Changes to an antibody Fv against a Desulfovibrio monooxygenase

The target was a Desulfovibrio protein annotated as an antibiotic biosynthesis monooxygenase, possibly a single domain of it.

Target sequence: MTSHVRVTAVLIALPGKSDAVKAAIETVVPHTRKEEGCIQYDPHRCTTDSNKFLFFEEWVSQDHLDAHLHQPHLLAFREKVSGLLAHAPEVLVWKPL

Starting Fv: VH: QVQLVQSGAEVKKPGASVKVSCKASGYTFTDYVISWVRQAPGQGLEWMGVIDDEGITAYAQKLQGRVTMTTDTSTSTAYMELRSLRSDDTAVYYCARWLDKAEKVWGQGTTVTVSS VL: DIQMTQSPSSLSASVGDRVTITCRASEDVVIFLSWYQQKPGKAPKLLIYAADYLQTGVPSRFSGSGSGTDFTLTISSLQPEDFATYYCQQLFYMPTFGQGTKLEIK

Co-folded model of the target and the binder:
């Protein structure tokens, strides 16, 4: 029963684009939270660098995460946001200790 | 059925501007992202940028400062304006959007020729 | 910037052949890779999104595979209407297309 998949994603906005990134995140979050198997999908803005954003994610299984990665709302979000970023997103999958 | 219909071909001189329109029909023009892609003669596809229904834009870095994308929701039309045209901006310009259920629809393309 | 390199750049094949086209990303793009078909004078048409999901209405002879940096488009039994140029595109960071693969009749 400890097969939940935990993910962090870090997005760094281009100078002057952080509010646009925030708005795009606010649009995708409600759609993602309705997906089957979504336990946690929480965006954050860094307190010392307003261009930096972090998602904490938890999914019931790898199959649920894989399904999330195929959703139209995520594909549209990625096409929009990928042009607003200073770097490629850092996406990591985690195991609890 | 969703269609994207683009404005007609344009011939421009270097230094001029061009504004291409992309009108959506057959669907509610909300919660969308319109992308723009161009293709120079005999070349591959090049992503130019995107605009959403709230007017948020992102542009390819090489075009930053020369391109402006806008929308008019009352007419369901997206616009792409490229300024300070050069001969290497000669291309077919396409608009495209994602629909629900991961369908992507493209406009027919607009040929822009920049010649001195 | 993430560079997308397709192989081969061109390919000759006969109706009924199995064809494979590869796409390599210079950085990990996870599964955010699409395949497009383009015929002369026409807009591109989406075939495959998220590496291996067929767009609605695309024939089942088309399939995609891969993740990370290495991706493959396969046409299991080539049909006359499949002669076209094929492009991959990543949507992970600053969307970029591959250079294209021209598929010609032998």
């Amino acid at each position: 029963m400890t097969s939940h998949v935990r993910v962090t994603a870090v997005l760094i906005a281009l100078p002057g684009k952080s509010d646009a990134v925030k708005a795009a995140i606010e649009t995708v979050v409600p759609h993602t939270r309705k997906e089957e198997g979504c336990i946690q999908y929480d965006p954050h803005r860094c307190t010392t660098d307003s261009n930096k954003f972090l998602f904490f994610e938890e999914w019931v299984s790898q199959d649920h995460l894989d399904a999330h990665l195929h959703q139209p709302h995520l594909l549209a979000f990625r096409e929009k946001v990928s042009g607003l970023l200073a770097h490629a997103p850092e996406v990591l999958v985690w195991k609890p200790l | 059925q969703v269609q994207l219909v683009q404005s007609g071909a344009e011939v421009k001189k270097p230094g001029a501007s061009v504004k291409v329109s992309c009108k959506a029909s057959g669907y509610t023009f909300t919660d969308y992202v319109i992308s723009w892609v161009r293709q120079a003669p005999g070349q591959g596809l090049e992503w130019m940028g995107v605009i959403d229904d709230e007017g948020i834009t992102a542009y390819a870095q090489k075009l930053q400062g020369r391109v402006t994308m806008t929308t008019d929701t009352s007419t369901s039309t997206a616009y792409m304006e490229l300024r300070s045209l050069r001969s290497d901006d000669t291309a077919v310009y396409y608009c495209a959007r994602w629909l629900d259920k991961a369908e992507k629809v493209w406009g027919q393309g607009t040929t822009v020729t920049v010649s001195s | 910037d993430i560079q997308m390199t397709q192989s081969p750049s061109s390919l000759s094949a006969s109706v009924g052949d199995r064809v494979t086209i590869t796409c390599r990303a210079s950085e990990d793009v996870v599964i955010f890779l699409s395949w497009y078909q383009q015929k002369p004078g026409k807009a591109p048409k989406l075939l495959i999104y998220a590496a291996d999901y067929l767009q609605t209405g695309v024939p089942s002879r088309f399939s995609g595979s891969g993740s990370g940096t290495d991706f493959t488009l396969t046409i299991s039994s080539l049909q006359p209407e499949d002669f076209a140029t094929y492009y991959c595109q990543q949507l992970f960071y600053m969307p970029t297309f591959g250079q294209g693969t021209k598929l010609e009749i032998k």

The site comprised a helical stretch from L69 to K80, the loop from S82 to P89, strand residue V91 and the edge of another helix near A20. Binder residues are marked HC (heavy chain) or LC (light chain) and numbered sequentially along each chain; unmarked residues belong to the target. All structures and outcomes were computed, and none was confirmed by experiment.

At the start, the heavy chain gathered around E79 and K80, CDR-L1 and CDR-L2 lay against L69 and H70, and CDR-L3 followed the target loop.

Round 1 made LC Y53F in CDR-L2, and predicted binding was essentially unchanged. Either ring rested against H70, suggesting that the hydroxyl added little. The starting design remained the running best.

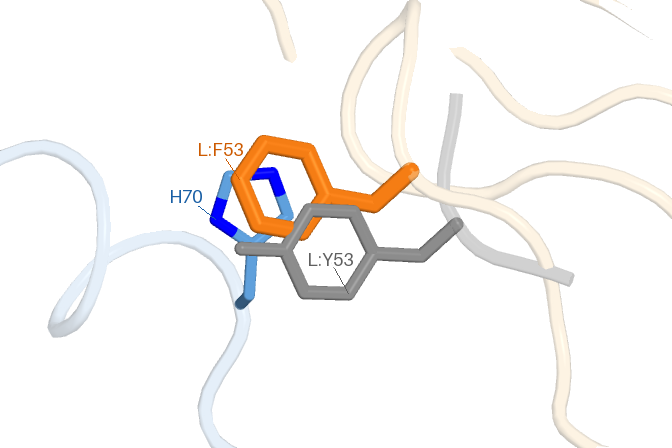
LC Y53F beside H70, with the old side chain in gray, the new one in orange and the target in blue. The close-ups each come from a single predicted structure, whose polar contacts are dashed; only those that persist from model to model count as bonds in the text.

Round 2 tried LC A50L, also in CDR-L2, which scored below the running best. Alanine had touched H70 and hydrogen-bonded to it through the backbone. Leucine reached L69 as well but lost that bond, while LC I31 left L69 and LC Y49 left L75. The larger side chain probably crowded a close fit, and alanine stayed.

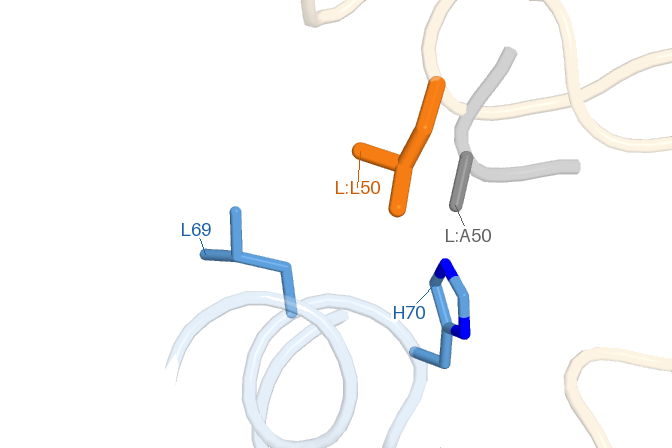
LC A50L with target L69 and H70.

Round 3 paired LC L91P with LC F92R in CDR-L3, and predicted binding was about the same. The Fv adopted a different pose. LC P91 met L69, H70 and R78 instead of E79, and LC R92 hydrogen-bonded to the P89 backbone where phenylalanine had packed. This said little about either change in the original pose, and neither was kept.

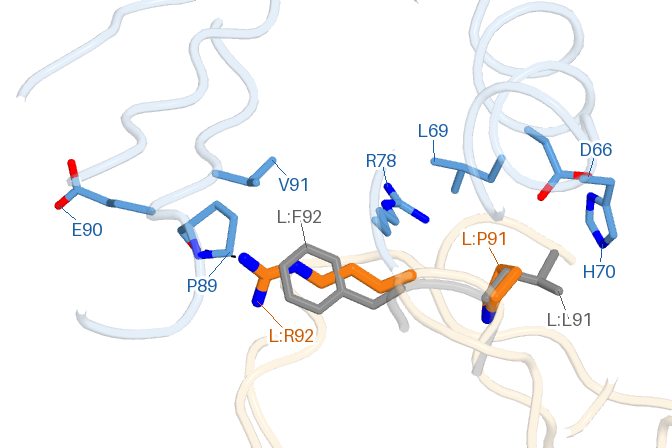
LC F92R and LC L91P near target L69, H70, R78, P89 and V91, with the old binder laid onto the new pose.

In round 4, with HC T57A in CDR-H2 and LC V30I in CDR-L1, the modelled interface improved. HC position 57 only grazed K17 and L84 before and after. LC I30 reached V91, whereas valine had made no lasting contact. That added hydrophobic packing was a plausible cause, though the changes were not separated. Both entered the running best.

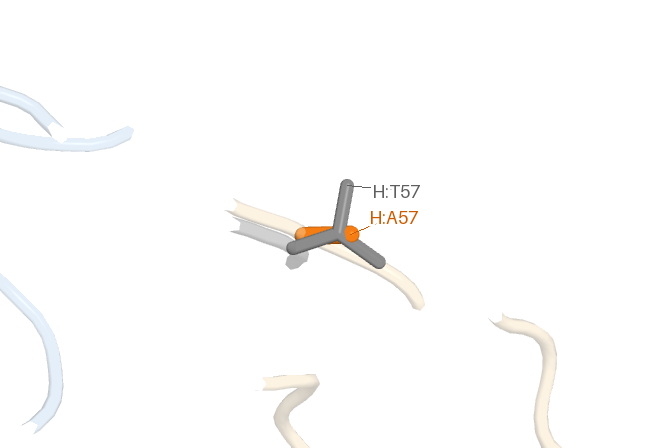
Close-up of HC T57A, with no target residue near enough to draw.

Round 5 introduced HC V33E in CDR-H1, which was computed to be unfavorable. Valine had packed against K80. Glutamate touched K80 and A76 but formed no salt bridge, and LC A50 lost its hydrogen bond to H70. An uncompensated charge close to the acidic E79 may have been the cost. Valine was retained.

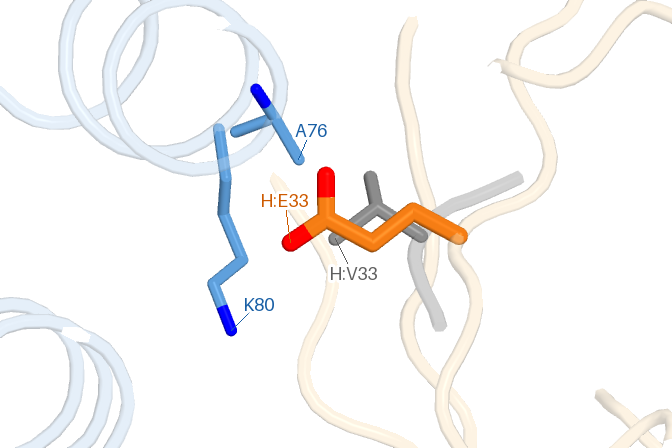
HC V33E with target A76 and K80.

Round 6 combined HC L99I in CDR-H3 with LC P95D in CDR-L3, and the design scored far below the running best. The pose shifted. LC D95 gave up proline's packing on S82 and only brushed H70, while HC I99 lost a faint contact with P72. HC V50 also left K80, and LC Y93 stopped packing on A86. Proline may have held CDR-L3 in shape, but its role was not isolated. The pair was dropped.

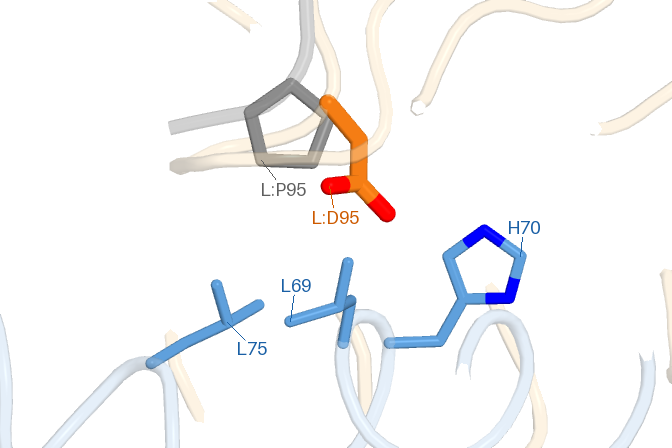
LC P95D near target L69, H70 and L75, with the old binder laid onto the new pose.

In round 7, HC D100Y in CDR-H3 and LC F92T were predicted to destabilize the complex severely. Previously, LC F92 had covered A88 and P89, and HC D100 had been at the fringe of P72. The variant could not be placed reliably on the target, so no new contacts could be read, and it was set aside.

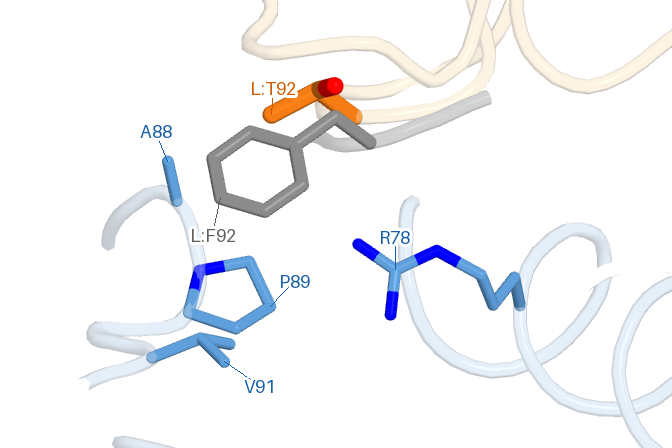
LC F92T with target R78, A88, P89 and V91.

Round 8 brought HC I56L in CDR-H2 together with LC A50S, leaving predicted binding about level. The Fv sat differently: HC position 56 moved from A20 to P72 and H73, and LC position 50 exchanged H70 for a hydrogen bond to Q62. The similar outcome thus did not show that these changes suited the original pose. The running best stood.

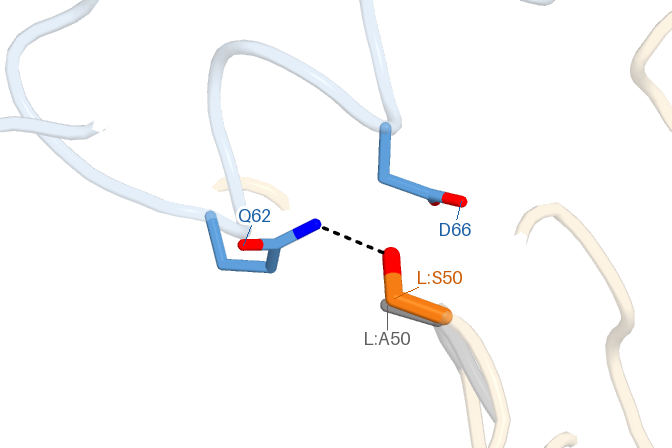
LC A50S near target Q62 and D66, with the old binder laid onto the new pose.

Round 9 made HC A58G in CDR-H2 and LC L91D, and predicted binding was improved. Leucine had lain against the acidic E79; aspartate instead formed a salt bridge with R78 and hydrogen-bonded to it through the backbone. Glycine largely gave up alanine's packing on G83 and L84. Framework residue HC W47 reached S82, and LC Y93 gained the L85 backbone and P89, although LC M94 lost its backbone bond with S82. Charge pairing and extra room by the loop could each have helped. Both changes were carried forward.

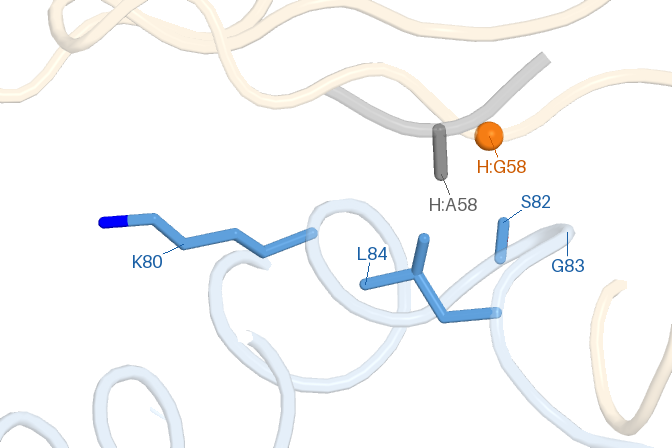
HC A58G with target K80, S82, G83 and L84.

With HC A57T and the CDR-H3 change HC E103R in round 10, the modelled interface deteriorated. The restored threonine only skimmed L84, and HC position 103 had no stable target contact in either form. LC D91 lost its backbone bond to R78, but the changed residues' own contacts did not explain the result. Neither change was adopted.

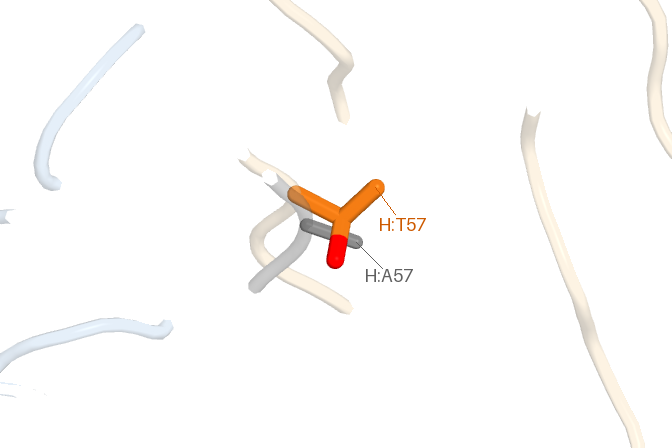
Close-up of HC A57T, with no target residue within drawing range.

Round 11 changed CDR-L1 with LC I31L and LC F32Y, a pair computed to be unfavorable. LC position 31 still touched L69. Tyrosine kept phenylalanine's contacts with L69 and R78 but lost L74. A hydroxyl may have fitted poorly among these leucines, though the altered branching next door could also have mattered. The pair was discarded.

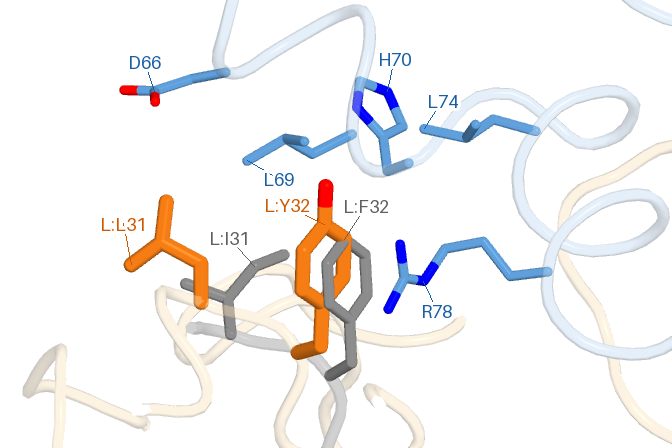
LC F32Y and LC I31L with target D66, L69, H70, L74 and R78.

Round 12 tested LC F92Y alone, and predicted binding was reduced. Tyrosine stayed on A88 and P89, added contact with R78, and made hydrogen bonds to R78 and the P89 backbone. However, it left V91, and LC D91 lost its backbone bond to R78. The new polar contacts apparently did not repay those losses, so phenylalanine remained.

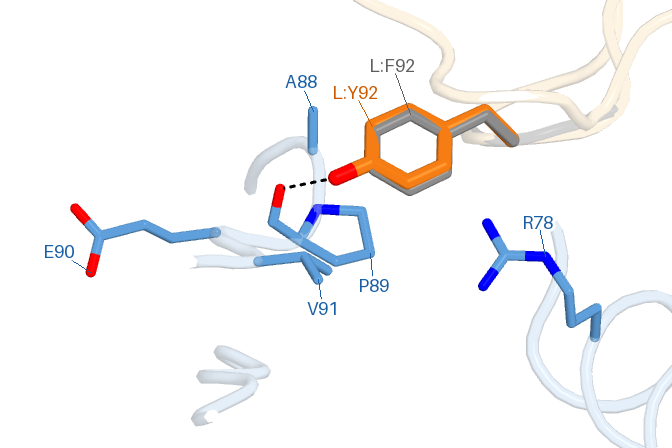
LC F92Y with target R78, A88, P89, E90 and V91.

Round 13 repeated LC Y53F on the updated running best, which it scored level with. The ring again lay on H70, with or without its hydroxyl. Tyrosine was left in place.

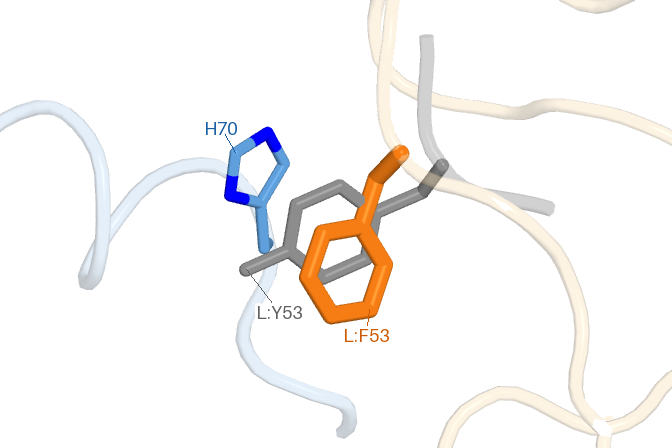
LC Y53F next to target H70.

In round 14, LC Y93R in CDR-L3 was computed to be strongly unfavorable. Tyrosine had hydrogen-bonded to the backbone of L85, A86 and H87 while lying against L85, H87, A88 and P89. Arginine kept only the bond to A86 and packing on H87 and A88. HC W47 also left S82, and LC M94 left G83. A flexible, charged side chain seemed a poor substitute for a flat ring fitted along the loop, and it was not kept.

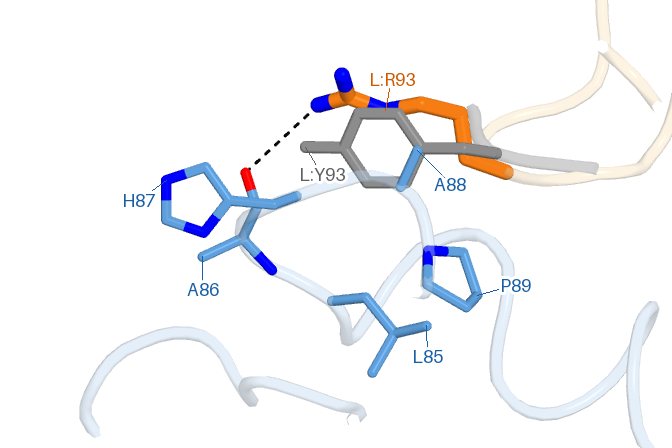
LC Y93R with the target loop from L85 to P89.

Round 15 joined HC G58H and HC Y59N in CDR-H2, and the modelled interface deteriorated sharply. Where glycine had hardly met the loop, histidine hydrogen-bonded to the backbone of E79, K80 and G83 and pressed on K80, V81, G83 and L84. Asparagine lost tyrosine's faint touch on G83. Meanwhile, HC W47 lost S82 and LC F32 lost L74. Histidine's bulk may have displaced better contacts, but asparagine could have shared the blame. The running best was unchanged.

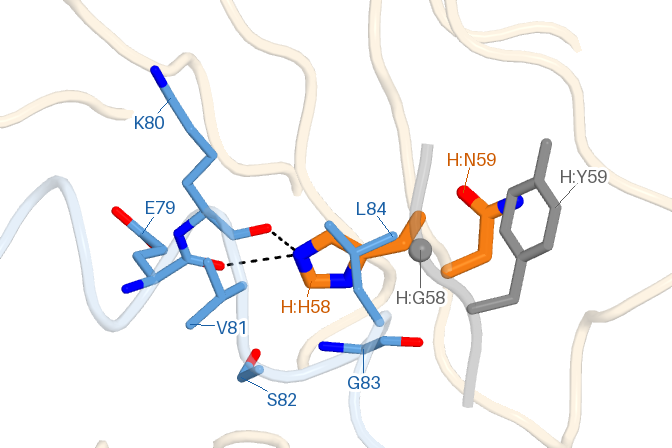
HC G58H and HC Y59N with target E79 through L84.

Round 16 made HC Y59L, which was predicted to stabilize the complex. Leucine, like tyrosine, only grazed G83. The differences appeared elsewhere: HC Y32 settled onto L75 and A76, and HC D52 stopped packing on K80. The benefit was presumably indirect, perhaps a small adjustment in how the heavy chain sat. This design became the running best.

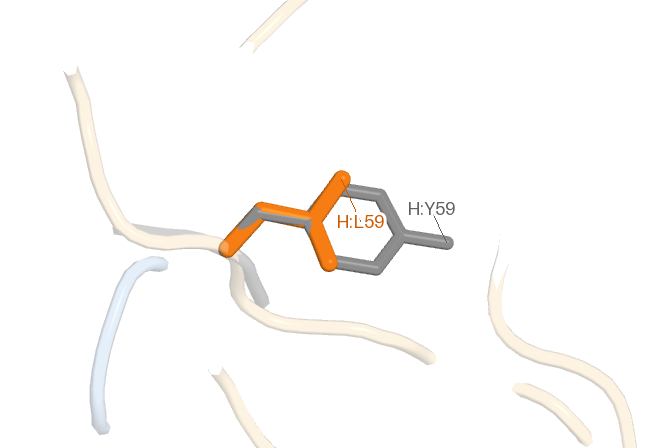
Close-up of HC Y59L, with no target residue close enough to show.

In round 17, HC Y32F in CDR-H1 and LC D52V in CDR-L2 left predicted binding essentially unchanged. Phenylalanine kept L75 and A76 and added P72. Valine lost aspartate's hydrogen bond to H70, but LC Y53 formed one instead. Gains and losses may have balanced, and the pair was not taken forward.

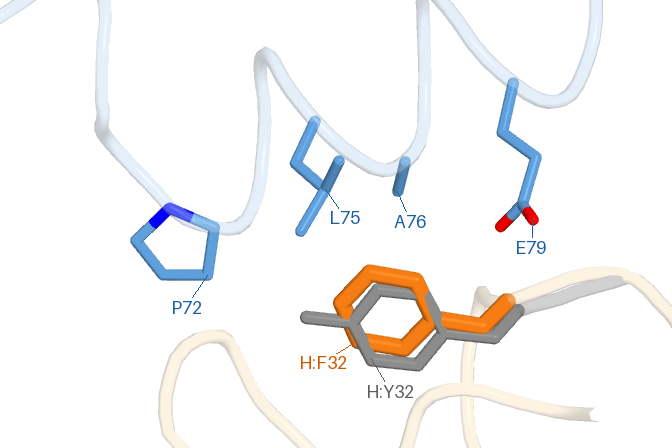
HC Y32F with target P72, L75, A76 and E79.

Round 18 tried LC F92R by itself, and predicted binding was greatly reduced. Arginine hydrogen-bonded to the P89 backbone but surrendered the packing on A88, P89 and V91. HC W98 lost its hydrogen bond to E79, HC Y32 left L75, and LC Y93 left P89. This patch appeared to need a nonpolar ring in this pose; the same change had been tolerated in round 3 only alongside LC L91P and in another pose. Phenylalanine was kept.

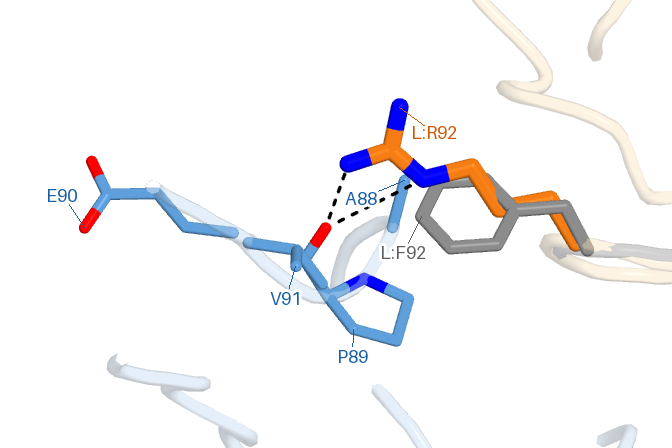
LC F92R with target A88, P89, E90 and V91.

The overall best was the round 16 design, carrying HC T57A, HC A58G, HC Y59L, LC V30I and LC L91D. It scored far above the start, and its interface was predicted with confidence.

Final Fv: VH: QVQLVQSGAEVKKPGASVKVSCKASGYTFTDYVISWVRQAPGQGLEWMGVIDDEGIAGLAQKLQGRVTMTTDTSTSTAYMELRSLRSDDTAVYYCARWLDKAEKVWGQGTTVTVSS VL: DIQMTQSPSSLSASVGDRVTITCRASEDVIIFLSWYQQKPGKAPKLLIYAADYLQTGVPSRFSGSGSGTDFTLTISSLQPEDFATYYCQQDFYMPTFGQGTKLEIK

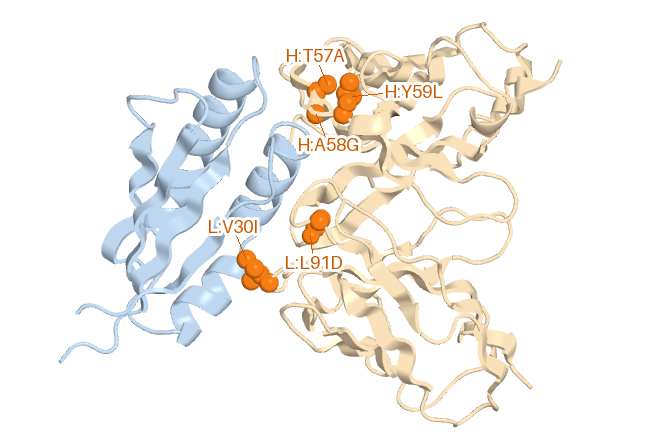
The final complex, with the target in pale blue, the binder in pale orange and the side chains that differ from the start as orange spheres.

The predictions favored an aromatic CDR-L3 along the target loop: phenylalanine at LC 92 over A88, P89 and V91, and tyrosine at LC 93 bonding to the backbone of L85 and A86. The best design also paired LC D91 with R78, placed LC I30 on V91 and had small residues at HC 57 and 58, though each arrived with a partner change. HC L59 was favored on its own despite little direct contact.

Along the helix, the favored arrangement had nonpolar LC I31 and LC F32 against L69, a small LC A50 by H70, and an uncharged HC V33 against E79 and K80. HC W98, never varied, covered L75 and hydrogen-bonded to E79. Tyrosine and phenylalanine served about equally at LC 53.

For this pose, the predictions argued against arginine at LC 92 or 93, a hydroxyl on the LC 92 ring, leucine at LC 50 and glutamate at HC 33. Less certainly, they disfavored bulk at HC 58 and removal of LC P95. New hydrogen bonds were generally not favored when they came at the expense of established packing.